# Reading a nanobody interface, mutation by mutation

The starting design is a nanobody set against a Streptomycetaceae protein annotated as a plasmid stabilization system. All structures and binding effects here are computed, not measured.

Target: MSHTVVWEHAAAEGLKRLRARYGDAVKPFVRAVNALGSDPEPPASSKLGGTSLRRLRVGDFRATYEIDGTRIAVKILTVGATPA

Starting nanobody: DVQLVESGGGLVQPGGSLRLSCAASGRLSDNYLVGWFRQAPGKEREFVVAIQIRPGTNDAVSLEGRFTISRDNAKNTVYLQINSLRPEDTAVYYCASLRRGRGIFVLNPEPYDYWGQGTLVTVSS

Structure prediction before any mutation:
């Protein structure tokens, strides 16, 4: 079973910022986000409240995404210790 | 259908630059996304950069600022500029396109529909 992992505009912009600030440390995070296509609900991911959104945690990096049919829609990237 | 042909690979010294070309045959105006991927020996194919193939847009995403991408609509060609080359950049570079790529980016290779044959970049130590 495989989903296409799509990076929406805000997530793509977030990736540009994270790469500029954290360099190569971002690569394992990108790899983990892309792996959602093969494993949409890994142990490092949890559901956000009563919504369809999930959050993947990789070190200090977070990706908020949605499983939408055969697609994983990556919506926003954040760095940990961000106030809820 | 679209056929993609990469060119511009070769042997370069560290710190140098290369411009790779991806010439497309056939129609790319149907909401295509074009990406560059690379595969070093013993490693998986990894994302380098992608660009939206739409009139009036040059929105692109890369993992490193040393990689920039541009498009020549008249020549139906996409270019990858690689600056400050390092030995770690040694790889076969592939151009790929995804139908229905409007408004999104895809950073893993599996969903891409059309692939070129690859062009080898070797950065000498």
């Amino acid at each position: 079973m495989s989903h296409t992992v799509v990076w929406e505009h805000a997530a793509a912009e977030g990736l540009k910022r994270l790469r500029a600030r954290y360099g190569d440390a971002v690569k394992p995070f990108v790899r983990a986000v892309n792996a959602l296509g093969s494993d949409p609900e890994p142990p490092a991911s949890s559901k956000l409240g009563g919504t369809s959104l999930r959050r993947l945690r990789v070190g200090d990096f977070r990706a908020t995404y949605e499983i939408d049919g055969t697609r994983i829609a990556v919506k926003i990237l954040t760095v940990g210790a961000t106030p809820a | 259908d679209v056929q993609l042909v990469e060119s511009g690979g070769g042997l370069v010294q560290p710190g140098g630059s290369l411009r790779l070309s991806c010439a497309a045959s056939g129609r790319l105006s149907d909401n295509y996304l074009v990406g560059w991927f690379r595969q070093a020996p013993g490693k998986e194919r990894e994302f380098v950069v992608a660009i939206q193939i739409r009139p009036g847009t040059n929105d692109a995403v890369s993992l490193e600022g040393r990689f920039t991408i541009s498009r020549d609509n008249a020549k139906n060609t996409v270019y990858l500029q690689i600056n400050s080359l390092r030995p770690e950049d040694t790889a076969v570079y592939y151009c790929a396109s995804l139908r229905r790529g409007r408004g999104i980016f895809v950073l893993n290779p599996e969903p891409y529909d059309y692939w070129g044959q690859g062009t080898l970049v070797t950065v000498s130590s």

Numbering is sequential along each chain, not by an antibody scheme. The binder's CDR3 loop lies along a target strand: Pro111 rests on Thr4, Ile104 and Val106 on Val6, and Leu107 on Trp7. Binder Phe105 hydrogen-bonds backbone to backbone with Trp7, and binder Asn108 meets the helical Asn34. Elsewhere, binder Asp59 and Glu64 form salt bridges with target Lys16 and Lys27.

Mutations are always in the binder. Each design is built on and compared with the reference, the best design so far.

## Design 1

How do Val106Leu and Pro111Ile change predicted affinity?

Prediction: They probably lower it sharply. The original residues rest on target Val6 and Thr4; the larger pair yields no reliable pose, and neither mutation can be blamed alone.

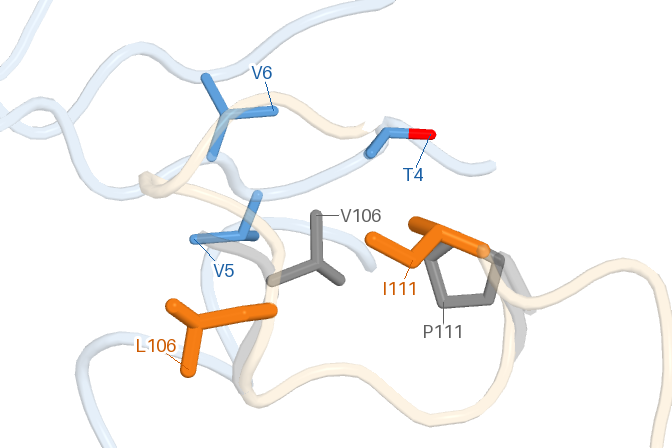
Val106Leu and Pro111Ile overlaid on the reference pose near Thr4, Val5 and Val6, with old side chains gray, new ones orange and target residues blue. Here and below, any dashes link polar atoms that lie close in one sampled model; some don't hold up in repeat predictions, and the text doesn't count them.

## Design 2

Do Ile104Leu and Pro111Thr push modelled affinity up or down?

Prediction: Down. Leu104 keeps target Val6 and adds Glu8, but Thr111 only grazes Thr4. The pose shifts, and target Lys27 trades binder Glu64 for Glu46, so the cause is hard to isolate.

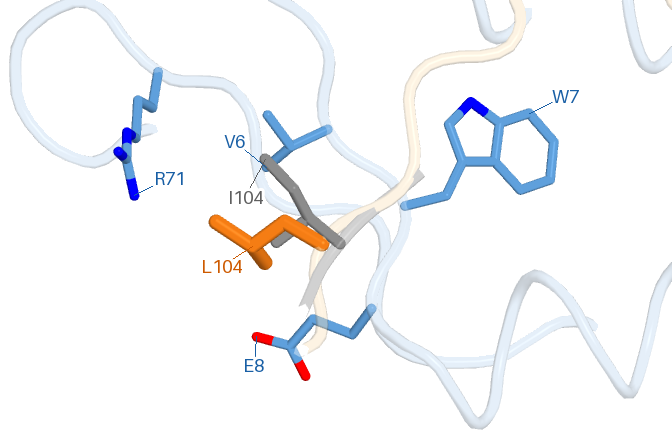
Ile104Leu beside target Val6, Trp7, Glu8 and Arg71.

## Design 3

Is the binder expected to bind better with Gln52Arg?

Prediction: No, far worse. Gln52, in CDR2, has no lasting target contact, and arginine leaves the pose uncertain. The contacts do not explain why.

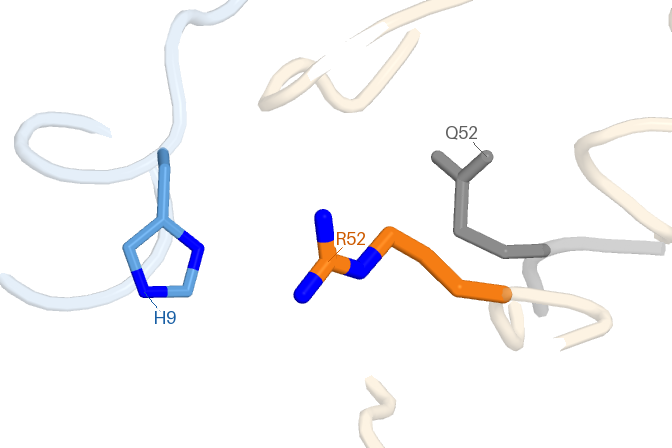
Gln52Arg near target His9.

## Design 4

What's the verdict on Ile104Val with Leu107Trp?

Prediction: Unfavourable, with much weaker binding. The side chain on target Val6 shrinks, the one on Trp7 grows, and no dependable pose emerges. Either could be responsible.

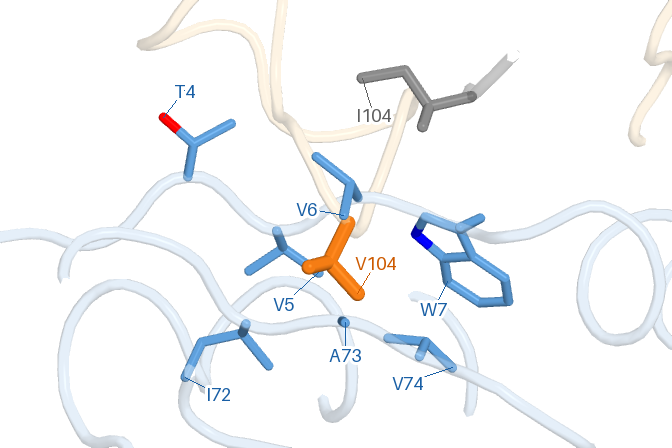
Ile104Val overlaid on the reference pose near target Val5, Val6 and Trp7.

## Design 5

With Leu107Gln, does the modelled binder become less sticky?

Prediction: Yes, much less. Leucine packs against target Trp7, whereas glutamine gives no settled pose. A polar amide probably suits this hydrophobic site poorly.

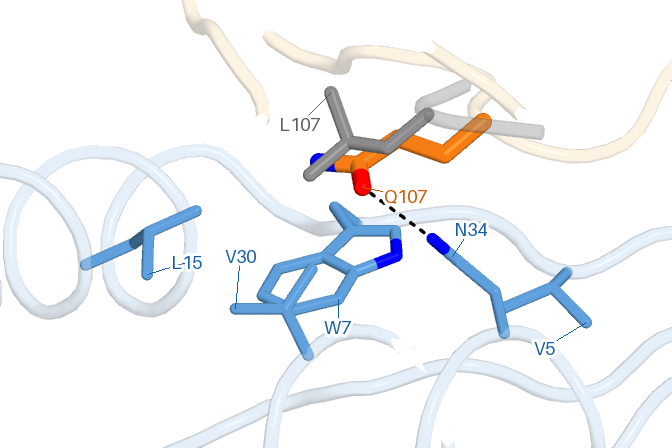
Leu107Gln among target Trp7, Leu15, Val30 and Asn34.

## Design 6

How do Gly103Asp and Phe105Trp change predicted affinity?

Prediction: They probably raise it greatly. Asp103 brushes target Trp7, Glu8 and His9, where glycine has no steady contact. Trp105 retains phenylalanine's backbone bond to Trp7 and packing on Ala12. A larger ring may cover more surface, but the credit cannot be divided. Both mutations enter the reference.

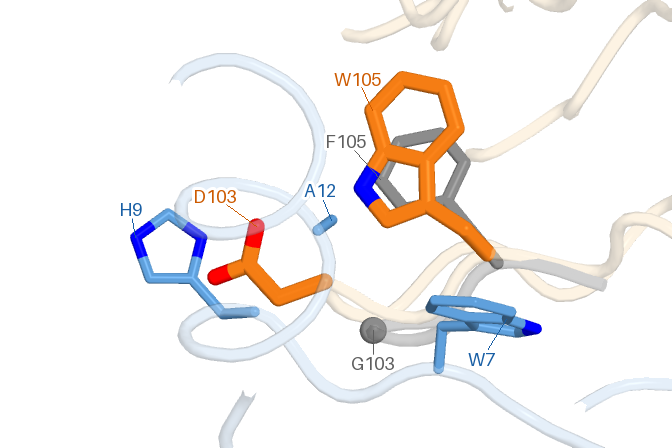
Gly103Asp and Phe105Trp beside target Trp7, His9 and Ala12.

## Design 7

Does Val106Ser push modelled affinity up or down?

Prediction: Far down. Valine now lightly touches target Val5 and Val6; serine grazes only Val5. Despite new salt bridges elsewhere, losing nonpolar surface beside this strand appears costly.

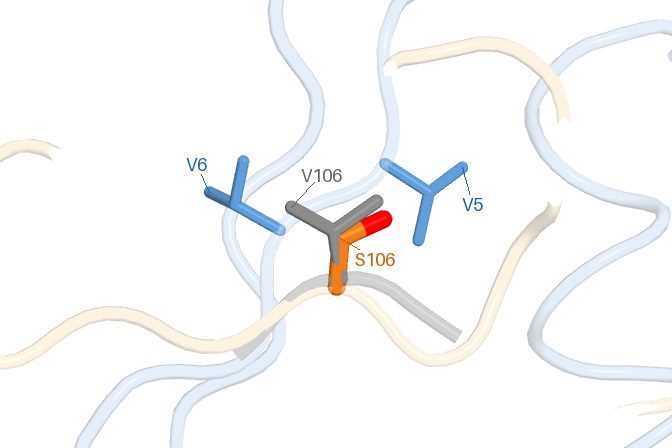
Val106Ser beside target Val5 and Val6.

## Design 8

Is the binder expected to bind better with Asn108Asp?

Prediction: No, far worse. Asparagine packs against target Asn34 and hydrogen-bonds to it, while aspartate merely brushes Val5. The carboxylate's inability to donate a hydrogen bond may be the reason.

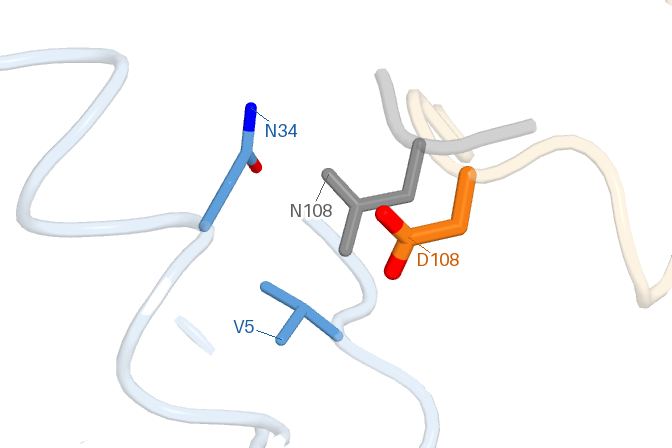
Asn108Asp near target Val5 and Asn34.

## Design 9

What's the verdict on Pro111Asp?

Prediction: Strongly unfavourable. Aspartate still packs on target Thr4, so contacts alone do not explain it. Proline's rigid ring may help shape the loop.

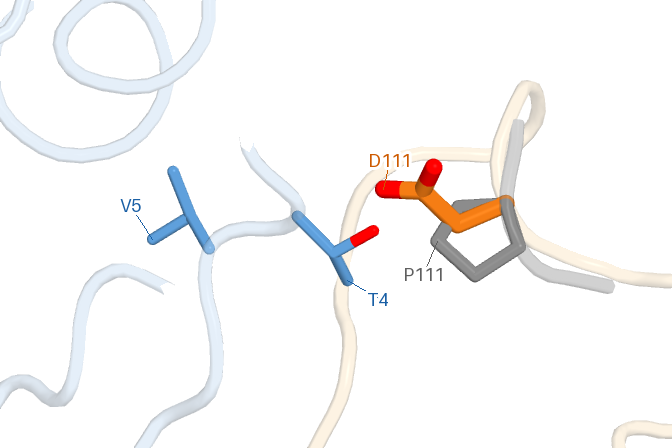
Pro111Asp beside target Thr4 and Val5.

## Design 10

With Leu98Phe, does the modelled binder become less sticky?

Prediction: No, it becomes stickier. Neither residue steadily touches the target, and binder Val61 even loses its packing on target Lys16. The gain may be indirect, through support of CDR3. Phe98 joins the reference.

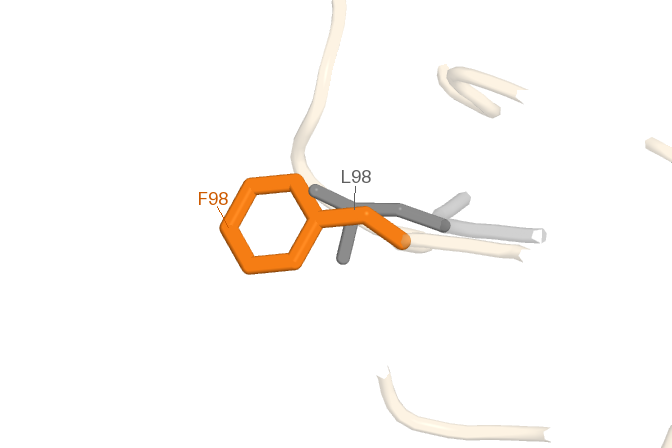
Leu98Phe, with no target residue close enough to draw.

## Design 11

How do Val106Thr and Asn108Gln change predicted affinity?

Prediction: They probably lower it sharply. Thr106 swaps light contact with target Val5 and Val6 for a hydrogen bond to Val5's backbone. Gln108 keeps the packing on Asn34 and bonds to its backbone. Extra hydrogen bonds do not rescue the pair, whose separate effects are unknown.

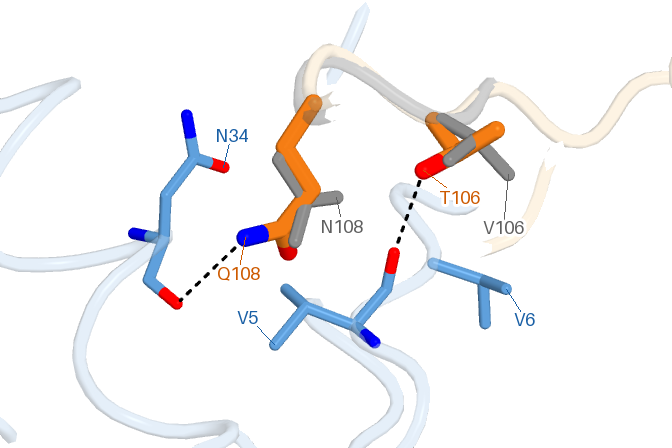
Val106Thr and Asn108Gln beside target Val5, Val6 and Asn34.

## Design 12

Does Val106Met push modelled affinity up or down?

Prediction: Down. Methionine packs on target Val6, which valine only brushes, and contacts appear elsewhere. These gains leave the decline unexplained, though compact, branched valine may hold the backbone better.

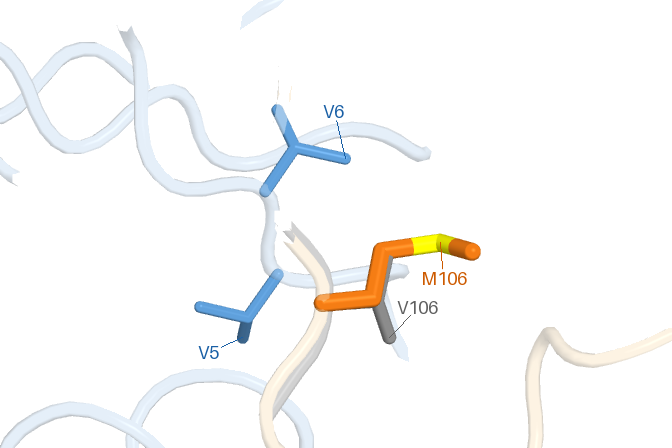
Val106Met beside target Val5 and Val6.

## Design 13

Is the binder expected to bind better with Leu107Phe?

Prediction: No, about the same. Phenylalanine keeps target Trp7 and adds packing on Leu15 and Asn34, but loses leucine's backbone hydrogen bond to Asn34, while binder Asn108 gains a bond there. The site seems to tolerate this ring without rewarding it, so leucine stays.

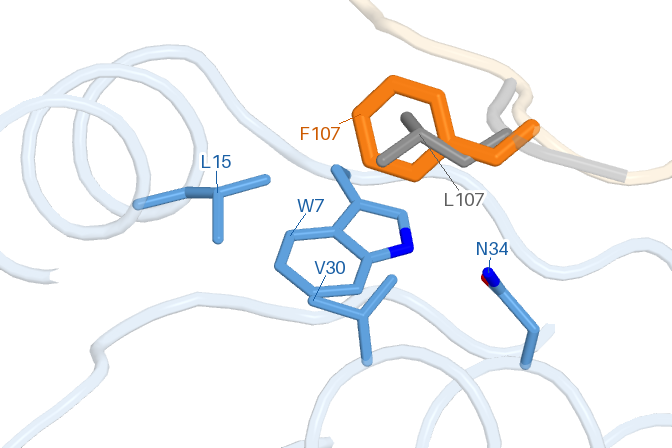
Leu107Phe among target Trp7, Leu15, Val30 and Asn34.

## Design 14

What's the verdict on Asn108Arg?

Prediction: Unfavourable, with weaker binding. Arginine preserves the packing on target Asn34 and adds a hydrogen bond to its backbone. The contacts show no loss, but a long, charged side chain may fit less well than a small amide.

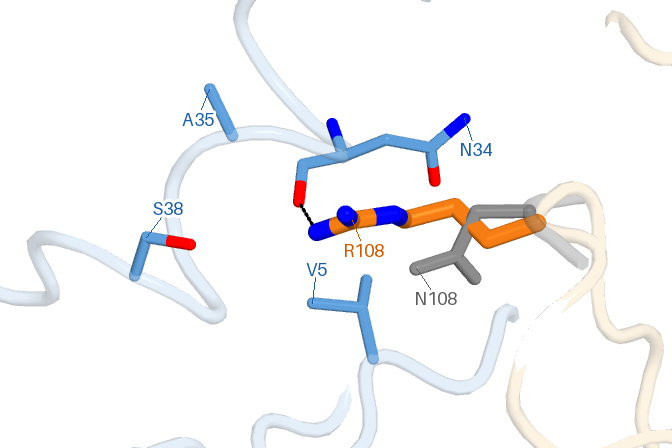
Asn108Arg near target Val5, Asn34, Ala35 and Ser38.

## Design 15

With Leu107Glu, does the modelled binder become less sticky?

Prediction: Yes, much less. Leucine's packing on target Trp7 gives way to an uncertain pose. Burying a charge here is probably costly, consistent with the result for polar glutamine.

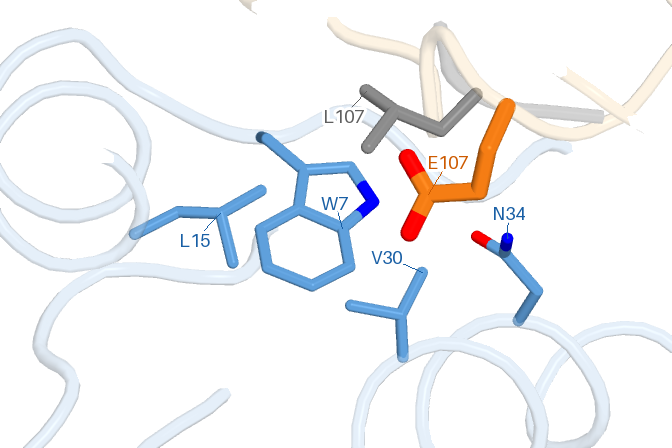
Leu107Glu overlaid on the reference pose near target Trp7, Leu15, Val30 and Asn34.

## Design 16

How do Ile104Thr and Leu107Ile change predicted affinity?

Prediction: They probably lower it sharply, leaving no trustworthy pose. Threonine brings a hydroxyl to the contact with target Val6, and isoleucine moves the branch point of the side chain facing Trp7. Either might disturb the packing.

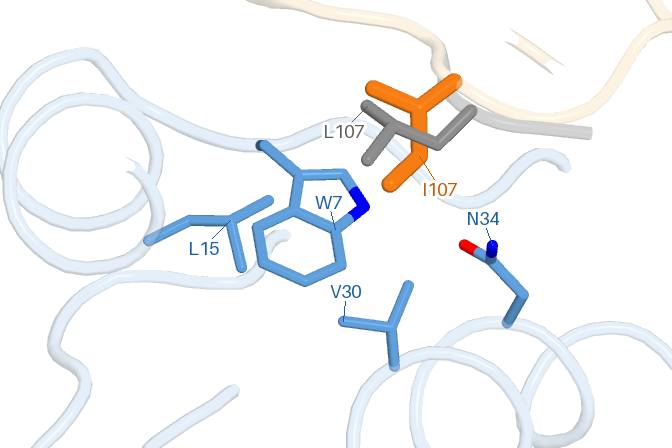
Leu107Ile among target Trp7, Leu15, Val30 and Asn34.

## Design 17

Does Pro111Ala push modelled affinity up or down?

Prediction: Far down. Alanine hardly reaches target Thr4, and binder Leu107 loses its backbone bond to Asn34. Since alanine and aspartate both fare badly, proline's ring itself probably matters.

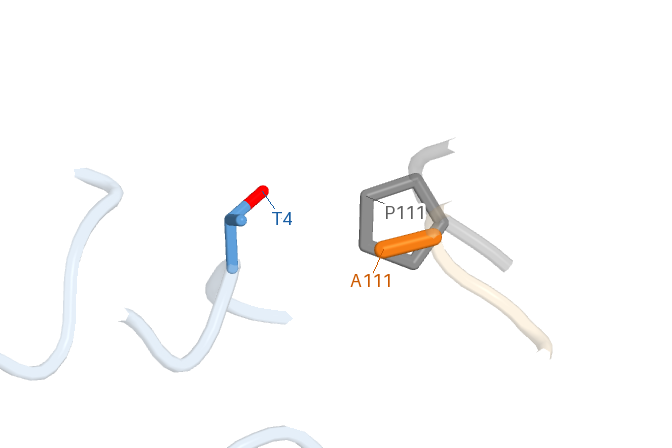
Pro111Ala beside target Thr4.

## Design 18

Is the binder expected to bind better with Leu107Met?

Prediction: Yes, better. Methionine keeps the packing on target Trp7. Leucine's backbone bond to Asn34 disappears, and binder Asn108 bonds to that residue's backbone. Phenylalanine makes the same exchange without benefit, so methionine's flexible, nonpolar chain may simply fit better. Met107 enters the reference.

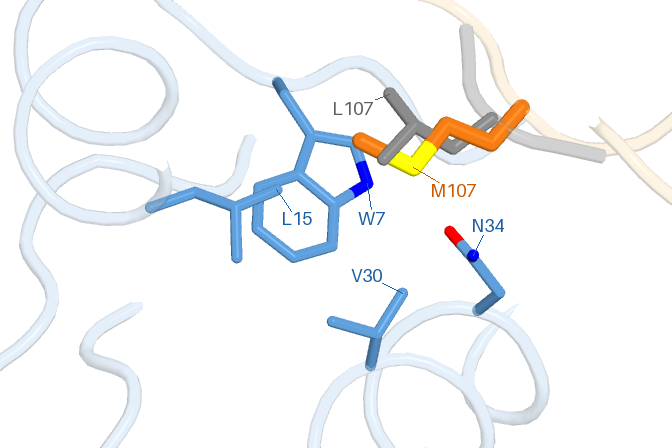
Leu107Met among target Trp7, Leu15, Val30 and Asn34.

## What the target wants

The best design carries Leu98Phe, Gly103Asp, Phe105Trp and Leu107Met, and is predicted to bind far better than the start.

Final nanobody: DVQLVESGGGLVQPGGSLRLSCAASGRLSDNYLVGWFRQAPGKEREFVVAIQIRPGTNDAVSLEGRFTISRDNAKNTVYLQINSLRPEDTAVYYCASFRRGRDIWVMNPEPYDYWGQGTLVTVSS

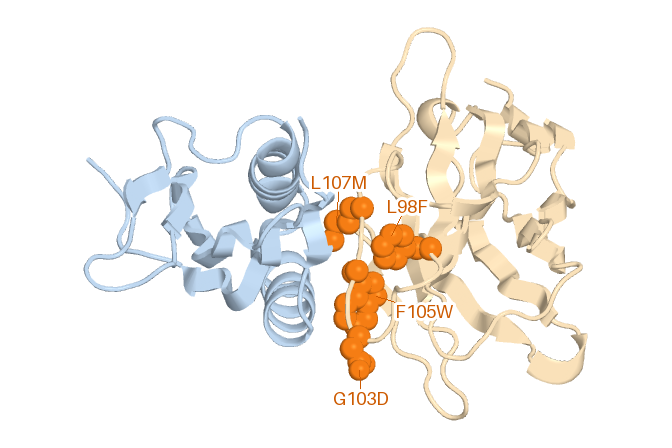
The final complex, with the target pale blue, the binder pale orange and side chains that differ from the start as orange spheres.

The predictions favor a largely nonpolar CDR3 along the target strand. Binder Trp105 pairs with Trp7's backbone and packs on Trp7 and Ala12, although its benefit is seen only together with Asp103. Position 107 prefers flexible, nonpolar methionine against Trp7, with leucine and phenylalanine behind. Compact Val106, the small amide of Asn108 at Asn34 and rigid Pro111 on Thr4 outperform every replacement tried. Ile104 on Val6 is worth keeping, though it is never mutated alone, and Phe98 seems to help without touching the target.

The salt bridges from binder Asp59 and Glu64 to target Lys16 and Lys27 persist, but their value is untested. The predictions argue against polar or charged residues at 107, serine or methionine at 106, charge at 108, arginine at 52 and losing proline at 111.